Student: What surface of Fokinia superoxide dismutase does this 69-residue minibinder cover?

Target: MKRYSLQLLPYLYNALEPSISKSTLEFHYDKHHRGYLDNINKIAEEYNLEHEGGIESLFVHADSKLKGGTKDPALWNSVFNNAGQVLNHDFFWNSICAREDSISSAENIDNKLVTAIETAFGSIDQFKQDFVKVGVSQFGSGWIWLVWLPRERKLQIVKTANANSPLLDGMVPLMVCDVWEHAYYLDYQNRRADFLKKVVENHLNWKFVSSRFNSL

Starting binder: MSEERKKLQEELEEKYQKELKKLHKEDQKLLEEAEGKPNSEEKKKELIIAFLEAYEKLWEDHQEKMSNI

Tutor: Its two helices lie across the target's helical Glu181 and Tyr185, reaching loop residues Phe139, Asn162 and Asn190 and another helix bearing Ala74 and Asn81. All structures here, and all verdicts on binding, are computed rather than measured.

Student: Take aspartate in place of Glu13 and arginine in place of Tyr55. Glu13 hydrogen-bonds to the target's Asn162, and Tyr55 to its Glu181. Would this design be preferred over the starting sequence?

Tutor: No, the start is predicted to bind far better. Arg55 forms a salt bridge with Glu181, but Asp13 loses Asn162 and the binder shifts. Aspartate may be too short, and the new charge pair does not rescue the design.

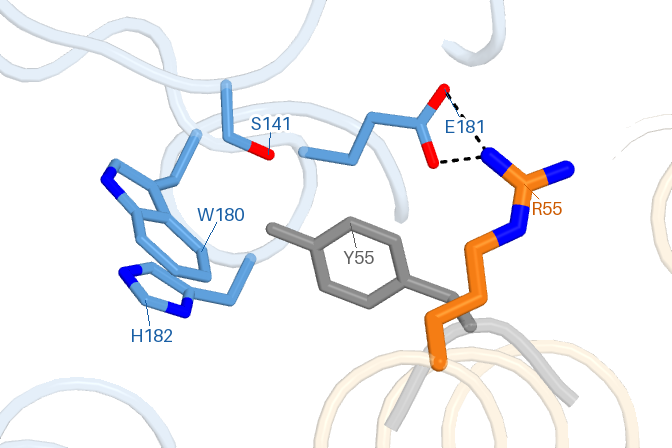
Arginine in place of Tyr55 near the target's Trp180 and Glu181, with the old side chain gray, the new orange and target residues blue. These views use one predicted model apiece and draw its polar contacts as dashes; the text goes by what most predictions agree on, which may be fewer bonds.

Student: What verdict would you give asparagine in place of Asp27 and valine in place of Ile48? Both originals touch the target's Tyr185, Asp27 through a hydrogen bond, and Ile48 also meets Leu186 and Gln189.

Tutor: Unfavourable; predicted binding falls. Asn27 only grazes Tyr185, Val48 loses Gln189, and the binder moves. Neutral asparagine is probably a weaker hydrogen-bond acceptor, and valine has less reach.

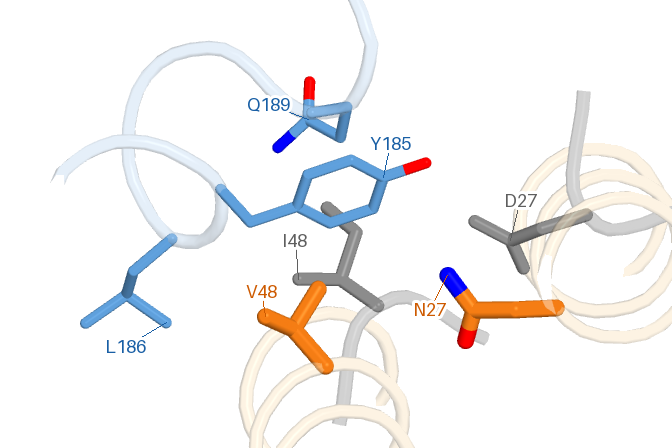
Valine in place of Ile48 and asparagine in place of Asp27, with the target's Tyr185, Leu186 and Gln189.

Student: Classify methionine in place of Tyr55, Glu181's partner, with glycine in place of Ser67, which rests against the target's Ala74.

Tutor: Affinity-enhancing, by prediction, so this becomes the parent sequence. Met55 lies against Glu181 without tyrosine's hydrogen bonds, while Gly67 bonds backbone to backbone with Ala74. The binder's Trp59 also gains contact with the target's Asn81. Slimmer residues may let the helix settle closer, though either substitution could be responsible.

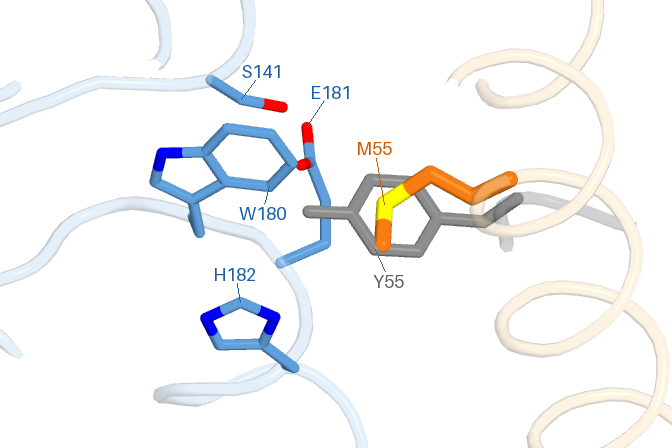
Methionine in place of Tyr55, near the target's Ser141, Trp180 and Glu181.

Student: Would tyrosine in place of both Leu20 and Leu52 beat that parent? Leu20 touches the target's Gly140, and Leu52 its Glu181 and Tyr185.

Tutor: No, the parent is expected to bind better. Tyr20 hydrogen-bonds to Glu181 and Tyr52 to the Leu186 backbone, but the binder's Glu13 and Asp27 lose their bonds. The bulky rings perhaps gain local contacts at the expense of the wider fit.

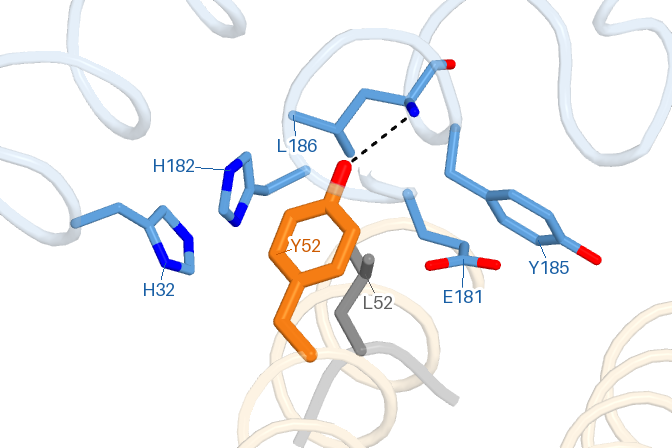
Tyrosine in place of Leu52, among the target's His32, His182, Tyr185 and Leu186.

Student: What is your verdict on tyrosine in place of Phe51 and histidine in place of Met55? Both originals lie against the target's Glu181, and Phe51 against Tyr185 too.

Tutor: Unfavourable; modelled binding drops. Tyr51 bonds to Glu181, but His55 hardly reaches it, and the binder shifts, taking its His24 off Glu181. Added polarity may disturb a region suited to nonpolar packing.

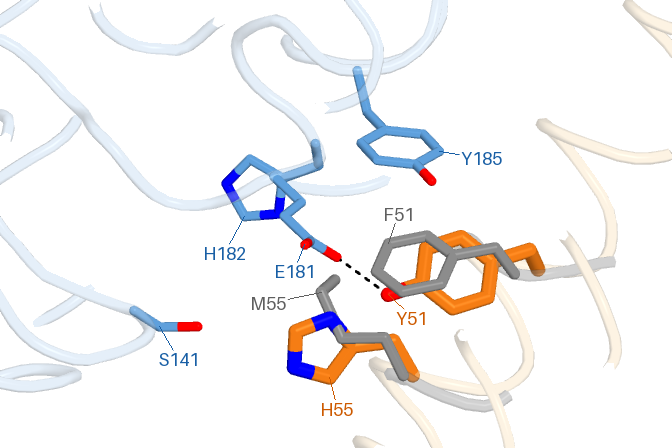
Tyrosine in place of Phe51 and histidine in place of Met55, around the target's Glu181 and Tyr185.

Student: How would you class glutamine in place of Leu20, beside the target's Gly140, with methionine in place of Lys21, against its Phe139?

Tutor: As enhancing predicted affinity, and both substitutions join the parent sequence. Gln20 hydrogen-bonds to the backbone and side chain of the target's Ser141, while Met21 keeps the Phe139 contact. An amide plausibly suits that polar loop, and an uncharged chain the aromatic ring.

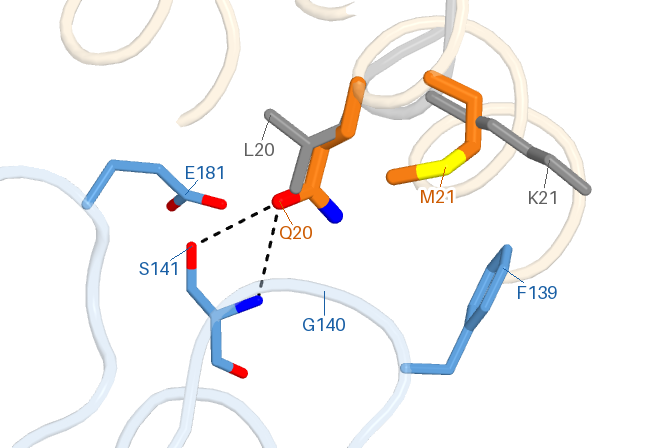
Glutamine in place of Leu20 and methionine in place of Lys21, by the target's Phe139, Gly140 and Ser141.

Student: Would asparagine in place of Asp27 with tyrosine in place of Trp59 be preferred? Asp27 bonds to the target's Tyr185; Trp59 spans its Asn81, Asn162 and Trp180.

Tutor: No, the prediction favours the parent. Tyr59 keeps those neighbours and bonds to Asn81, but Asn27 again scarcely meets Tyr185, and the binder's Glu13 and Gln20 lose their bonds. Losing the carboxylate is a possible cause.

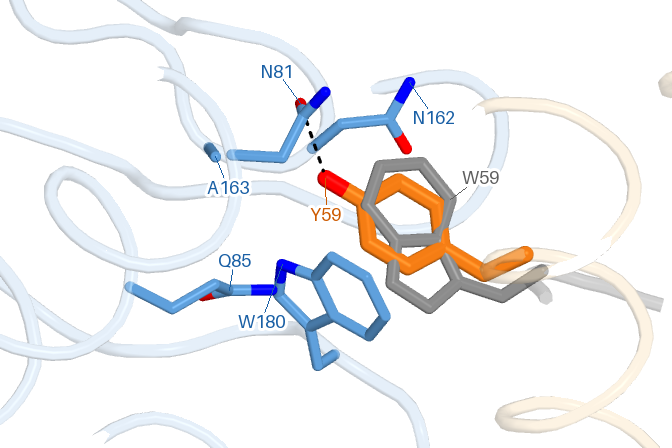
Tyrosine in place of Trp59, near the target's Asn81, Asn162 and Trp180.

Student: Your verdict on lysine in place of Met1 and leucine in place of Gln20? Met1 brushes the target's Leu66 and Lys67, and Gln20 holds its Ser141.

Tutor: Unfavourable; computed binding goes down. Lys1 has no steady contact, and Leu20 cannot hydrogen-bond to Ser141 through its side chain. Since Met1 is peripheral, this suggests Gln20 contributes to the earlier gain.

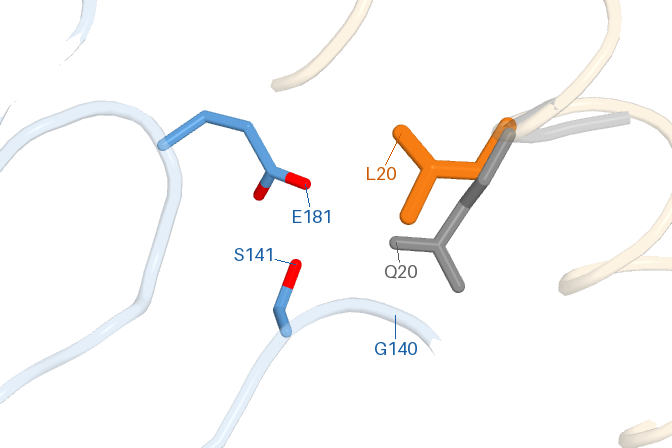
Leucine in place of Gln20, beside the target's Gly140, Ser141 and Glu181.

Student: Classify histidine in place of Tyr16, which skims the target's Ser141 and Asn162, with leucine in place of Trp59, which covers Asn81, Asn162 and Trp180.

Tutor: Strongly affinity-reducing in the prediction. His16 makes no lasting contact, Leu59 loses Asn81, and the Glu13 and Gln20 bonds disappear. Leucine probably covers too little of this patch.

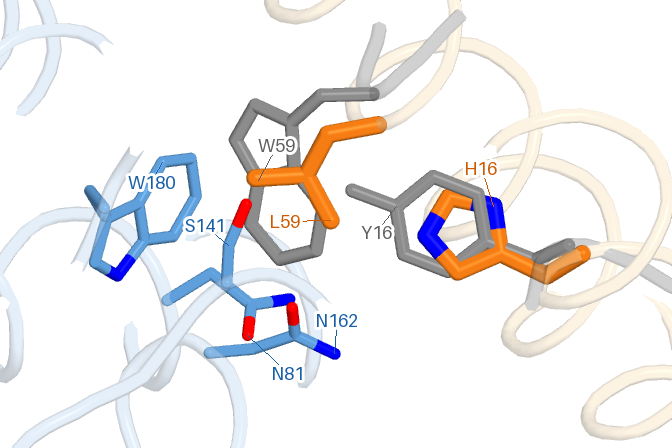
Leucine in place of Trp59 and histidine in place of Tyr16, with the target's Asn81, Ser141, Asn162 and Trp180.

Student: Would phenylalanine in place of that lightly touching Tyr16 be preferred, with glutamine in place of Leu52, which sits against the target's Glu181 and Tyr185?

Tutor: No, the parent is predicted to bind far better. This design has no reliable modelled placement, so contacts cannot explain the result.

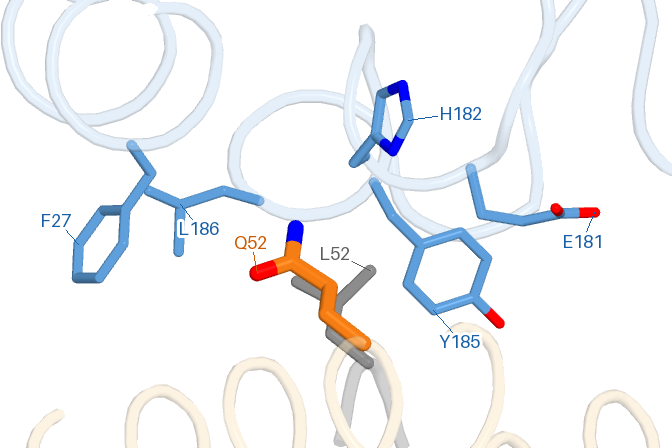
Glutamine in place of Leu52, with the target's Phe27, Glu181 and Tyr185.

Student: What verdict for tyrosine in place of His24 and isoleucine in place of Phe51? Both originals contact the target's Glu181 and Tyr185, with His24 hydrogen-bonding to Glu181.

Tutor: Very unfavourable; expected binding falls sharply. Tyr24 keeps histidine's contacts, while Ile51 loses Glu181 and Gln20 loses the Ser141 backbone. Phenylalanine's flat ring may matter, though these modest changes hardly explain so large a drop.

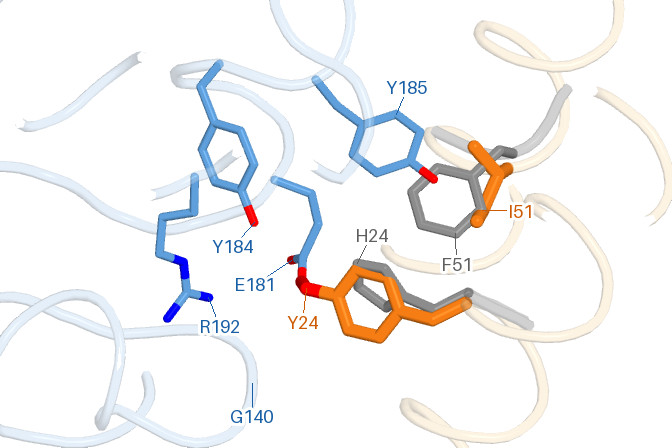
Tyrosine in place of His24 and isoleucine in place of Phe51, near the target's Glu181, Tyr184 and Tyr185.

Student: Classify alanine in place of Trp59, over the target's Asn81, Asn162 and Trp180, with valine in place of Ile69, which just reaches its Pro73.

Tutor: Greatly affinity-reducing, as modelled. Ala59 retains only Trp180, Val69 has no steady partner, and the binder shifts. Removing the large indole ring is the likelier cause, since Ile69 has little contact to lose.

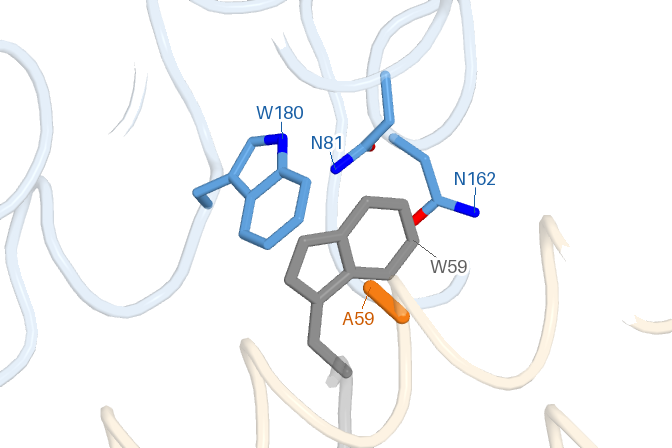
Alanine in place of Trp59, facing the target's Asn81, Asn162 and Trp180.

Student: Would tryptophan in place of Asp27 and histidine in place of Gln28 be preferred? The originals hydrogen-bond to the target's Tyr185 and Asn190, respectively.

Tutor: No, the parent has far better predicted binding. Trp27 finds no stable contact and His28 only brushes Asn190. Neither ring seems able to reproduce the original polar pairing.

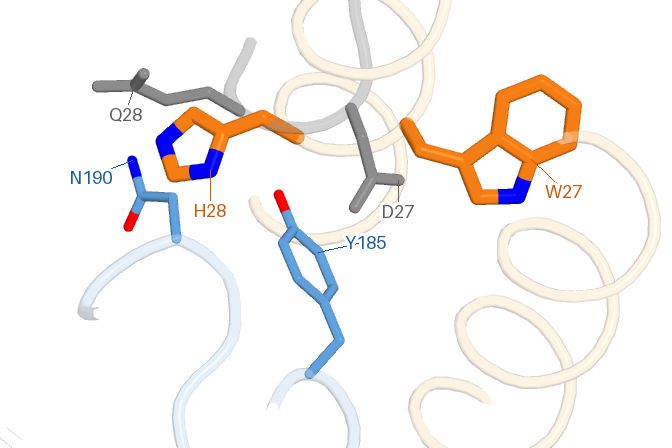
Histidine in place of Gln28 and tryptophan in place of Asp27, by the target's Tyr185 and Asn190.

Student: And the verdict on leucine in place of Asp27, Tyr185's partner, with isoleucine in place of Phe51, against Glu181 and Tyr185?

Tutor: Very unfavourable; computed binding drops steeply. Leu27 touches the target's Tyr185 without a hydrogen bond, Ile51 loses steady contact, and the binder moves. Nonpolar character alone appears insufficient at these positions.

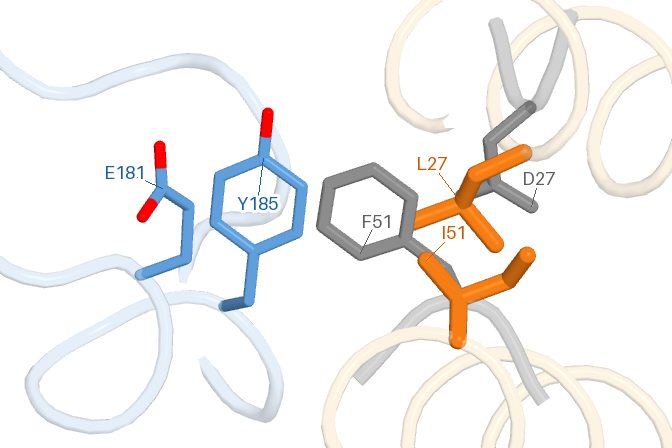
Leucine in place of Asp27 and isoleucine in place of Phe51, with the target's Glu181 and Tyr185.

Student: Classify asparagine in place of Glu13, bonded to the target's Asn162, with tyrosine in place of Leu31, against its Gln189.

Tutor: Affinity-reducing, by prediction. Tyr31 keeps Gln189, but Asn13 loses Asn162. Aspartate does the same, so glutamate's length probably matters.

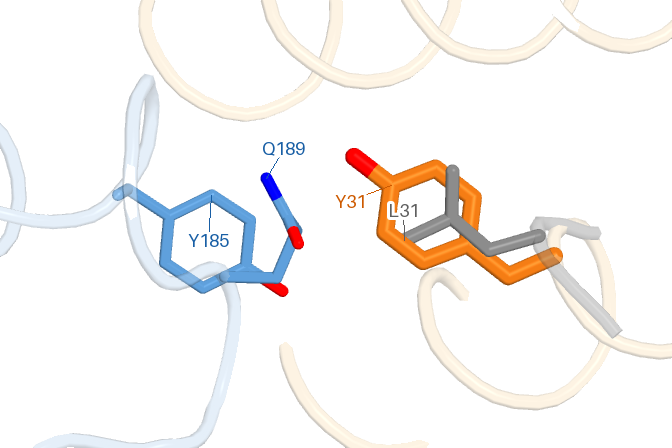
Tyrosine in place of Leu31, near the target's Tyr185 and Gln189.

Student: Would glutamine in place of Tyr16 and serine in place of Gln63 be preferred? Tyr16 skims the target's Ser141 and Asn162; Gln63 bonds with its Asn77 and Asn81.

Tutor: No, the parent is expected to bind much better. Ser63 keeps the Asn81 bond but loses the packing there and the Asn77 link. Gln16 makes no steady contact, and the Glu13 and Gln20 bonds vanish. Tyr16 may support those neighbours, although no design isolates it.

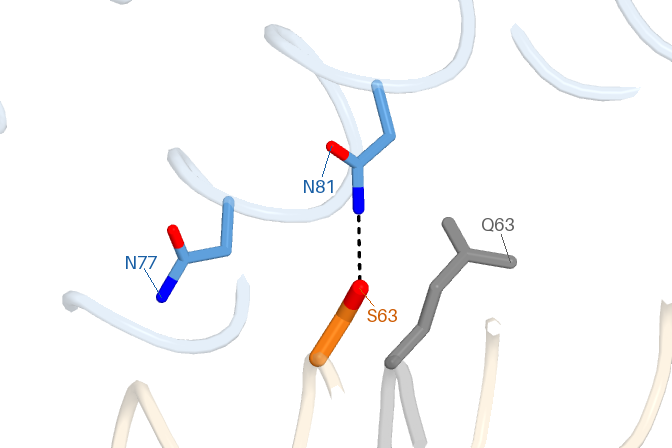
Serine in place of Gln63, beside the target's Asn77 and Asn81.

Student: Your verdict on glutamine in place of Leu52 and valine in place of Met55? Both originals touch the target's Glu181, and Leu52 also Tyr185.

Tutor: Very unfavourable; predicted binding falls far. Gln52 keeps only Tyr185, while Val55 still meets Glu181. Glutamine may be too polar here, and branched valine is a poorer helix former than methionine.

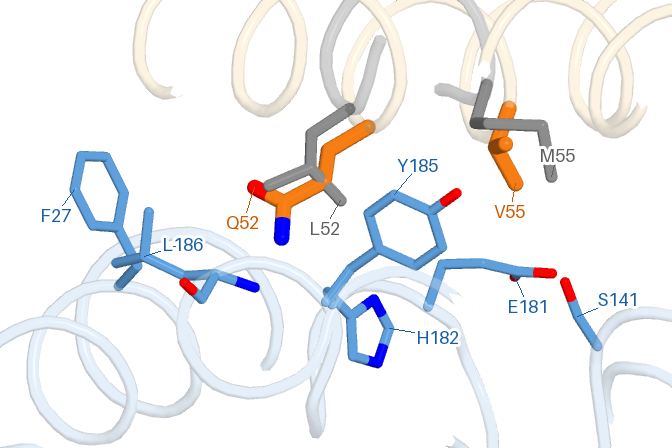
Glutamine in place of Leu52 and valine in place of Met55, around the target's Glu181, His182 and Tyr185.

Student: Classify glutamate in place of His24, which bonds to the target's Glu181, with arginine in place of Gly67, whose backbone bonds to its Ala74.

Tutor: Strongly affinity-reducing in the model. Glu24 leaves Glu181 and bonds to Tyr185, plausibly through charge repulsion. Arg67 touches Ala74 and Asn77 but loses the backbone bond, perhaps holding the helix away.

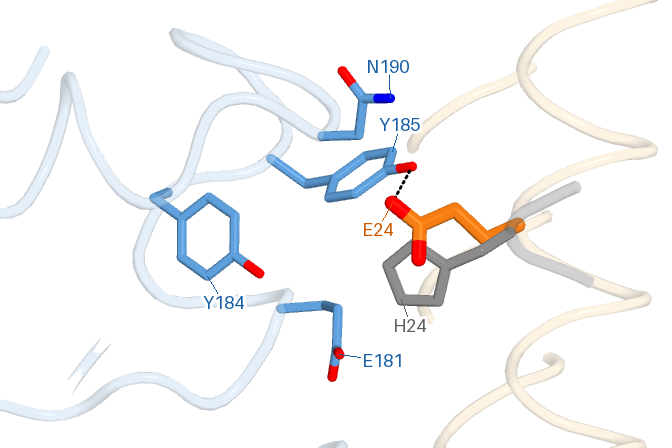
Glutamate in place of His24, near the target's Glu181, Tyr185 and Asn190.

Student: Which design comes out best overall?

Tutor: The one carrying Gln20, Met21, Met55 and Gly67. Its interface is confidently modelled, and it is predicted to bind far better than the start.

Final binder: MSEERKKLQEELEEKYQKEQMKLHKEDQKLLEEAEGKPNSEEKKKELIIAFLEAMEKLWEDHQEKMGNI

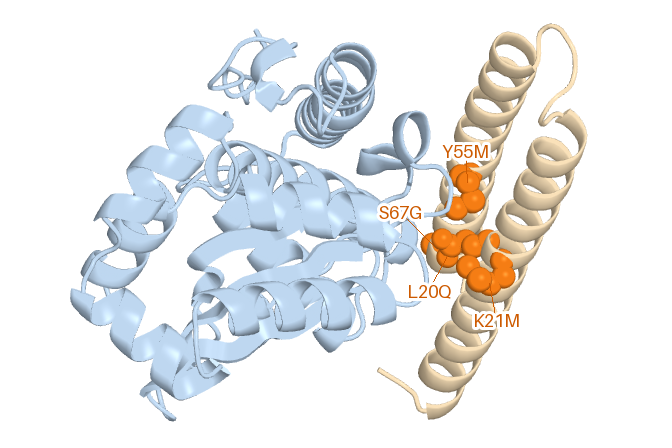
The final complex, with the target pale blue, the binder pale orange and side chains that differ from the start as orange spheres.

Student: What does this target want from a binder?

Tutor: Around the target's Glu181 and Tyr185, the predictions favour nonpolar packing from Ile48, Phe51, Leu52 and Met55, flanked by hydrogen bonds from His24 and Asp27. They favour long polar side chains at Glu13, Gln20, Gln28 and Gln63, reaching the target's Asn162, Ser141, Asn190 and Asn81, respectively. Trp59 supplies a broad ring beside the target's Trp180, Met21 a nonpolar partner for its Phe139, and Gly67 a close approach to its Ala74.

They disfavour shortening residues 13, 59 or 63, removing Asp27's carboxylate, making 52 or 55 polar, and placing an acid opposite Glu181. Because the substitutions come in pairs, each single-position preference remains an inference.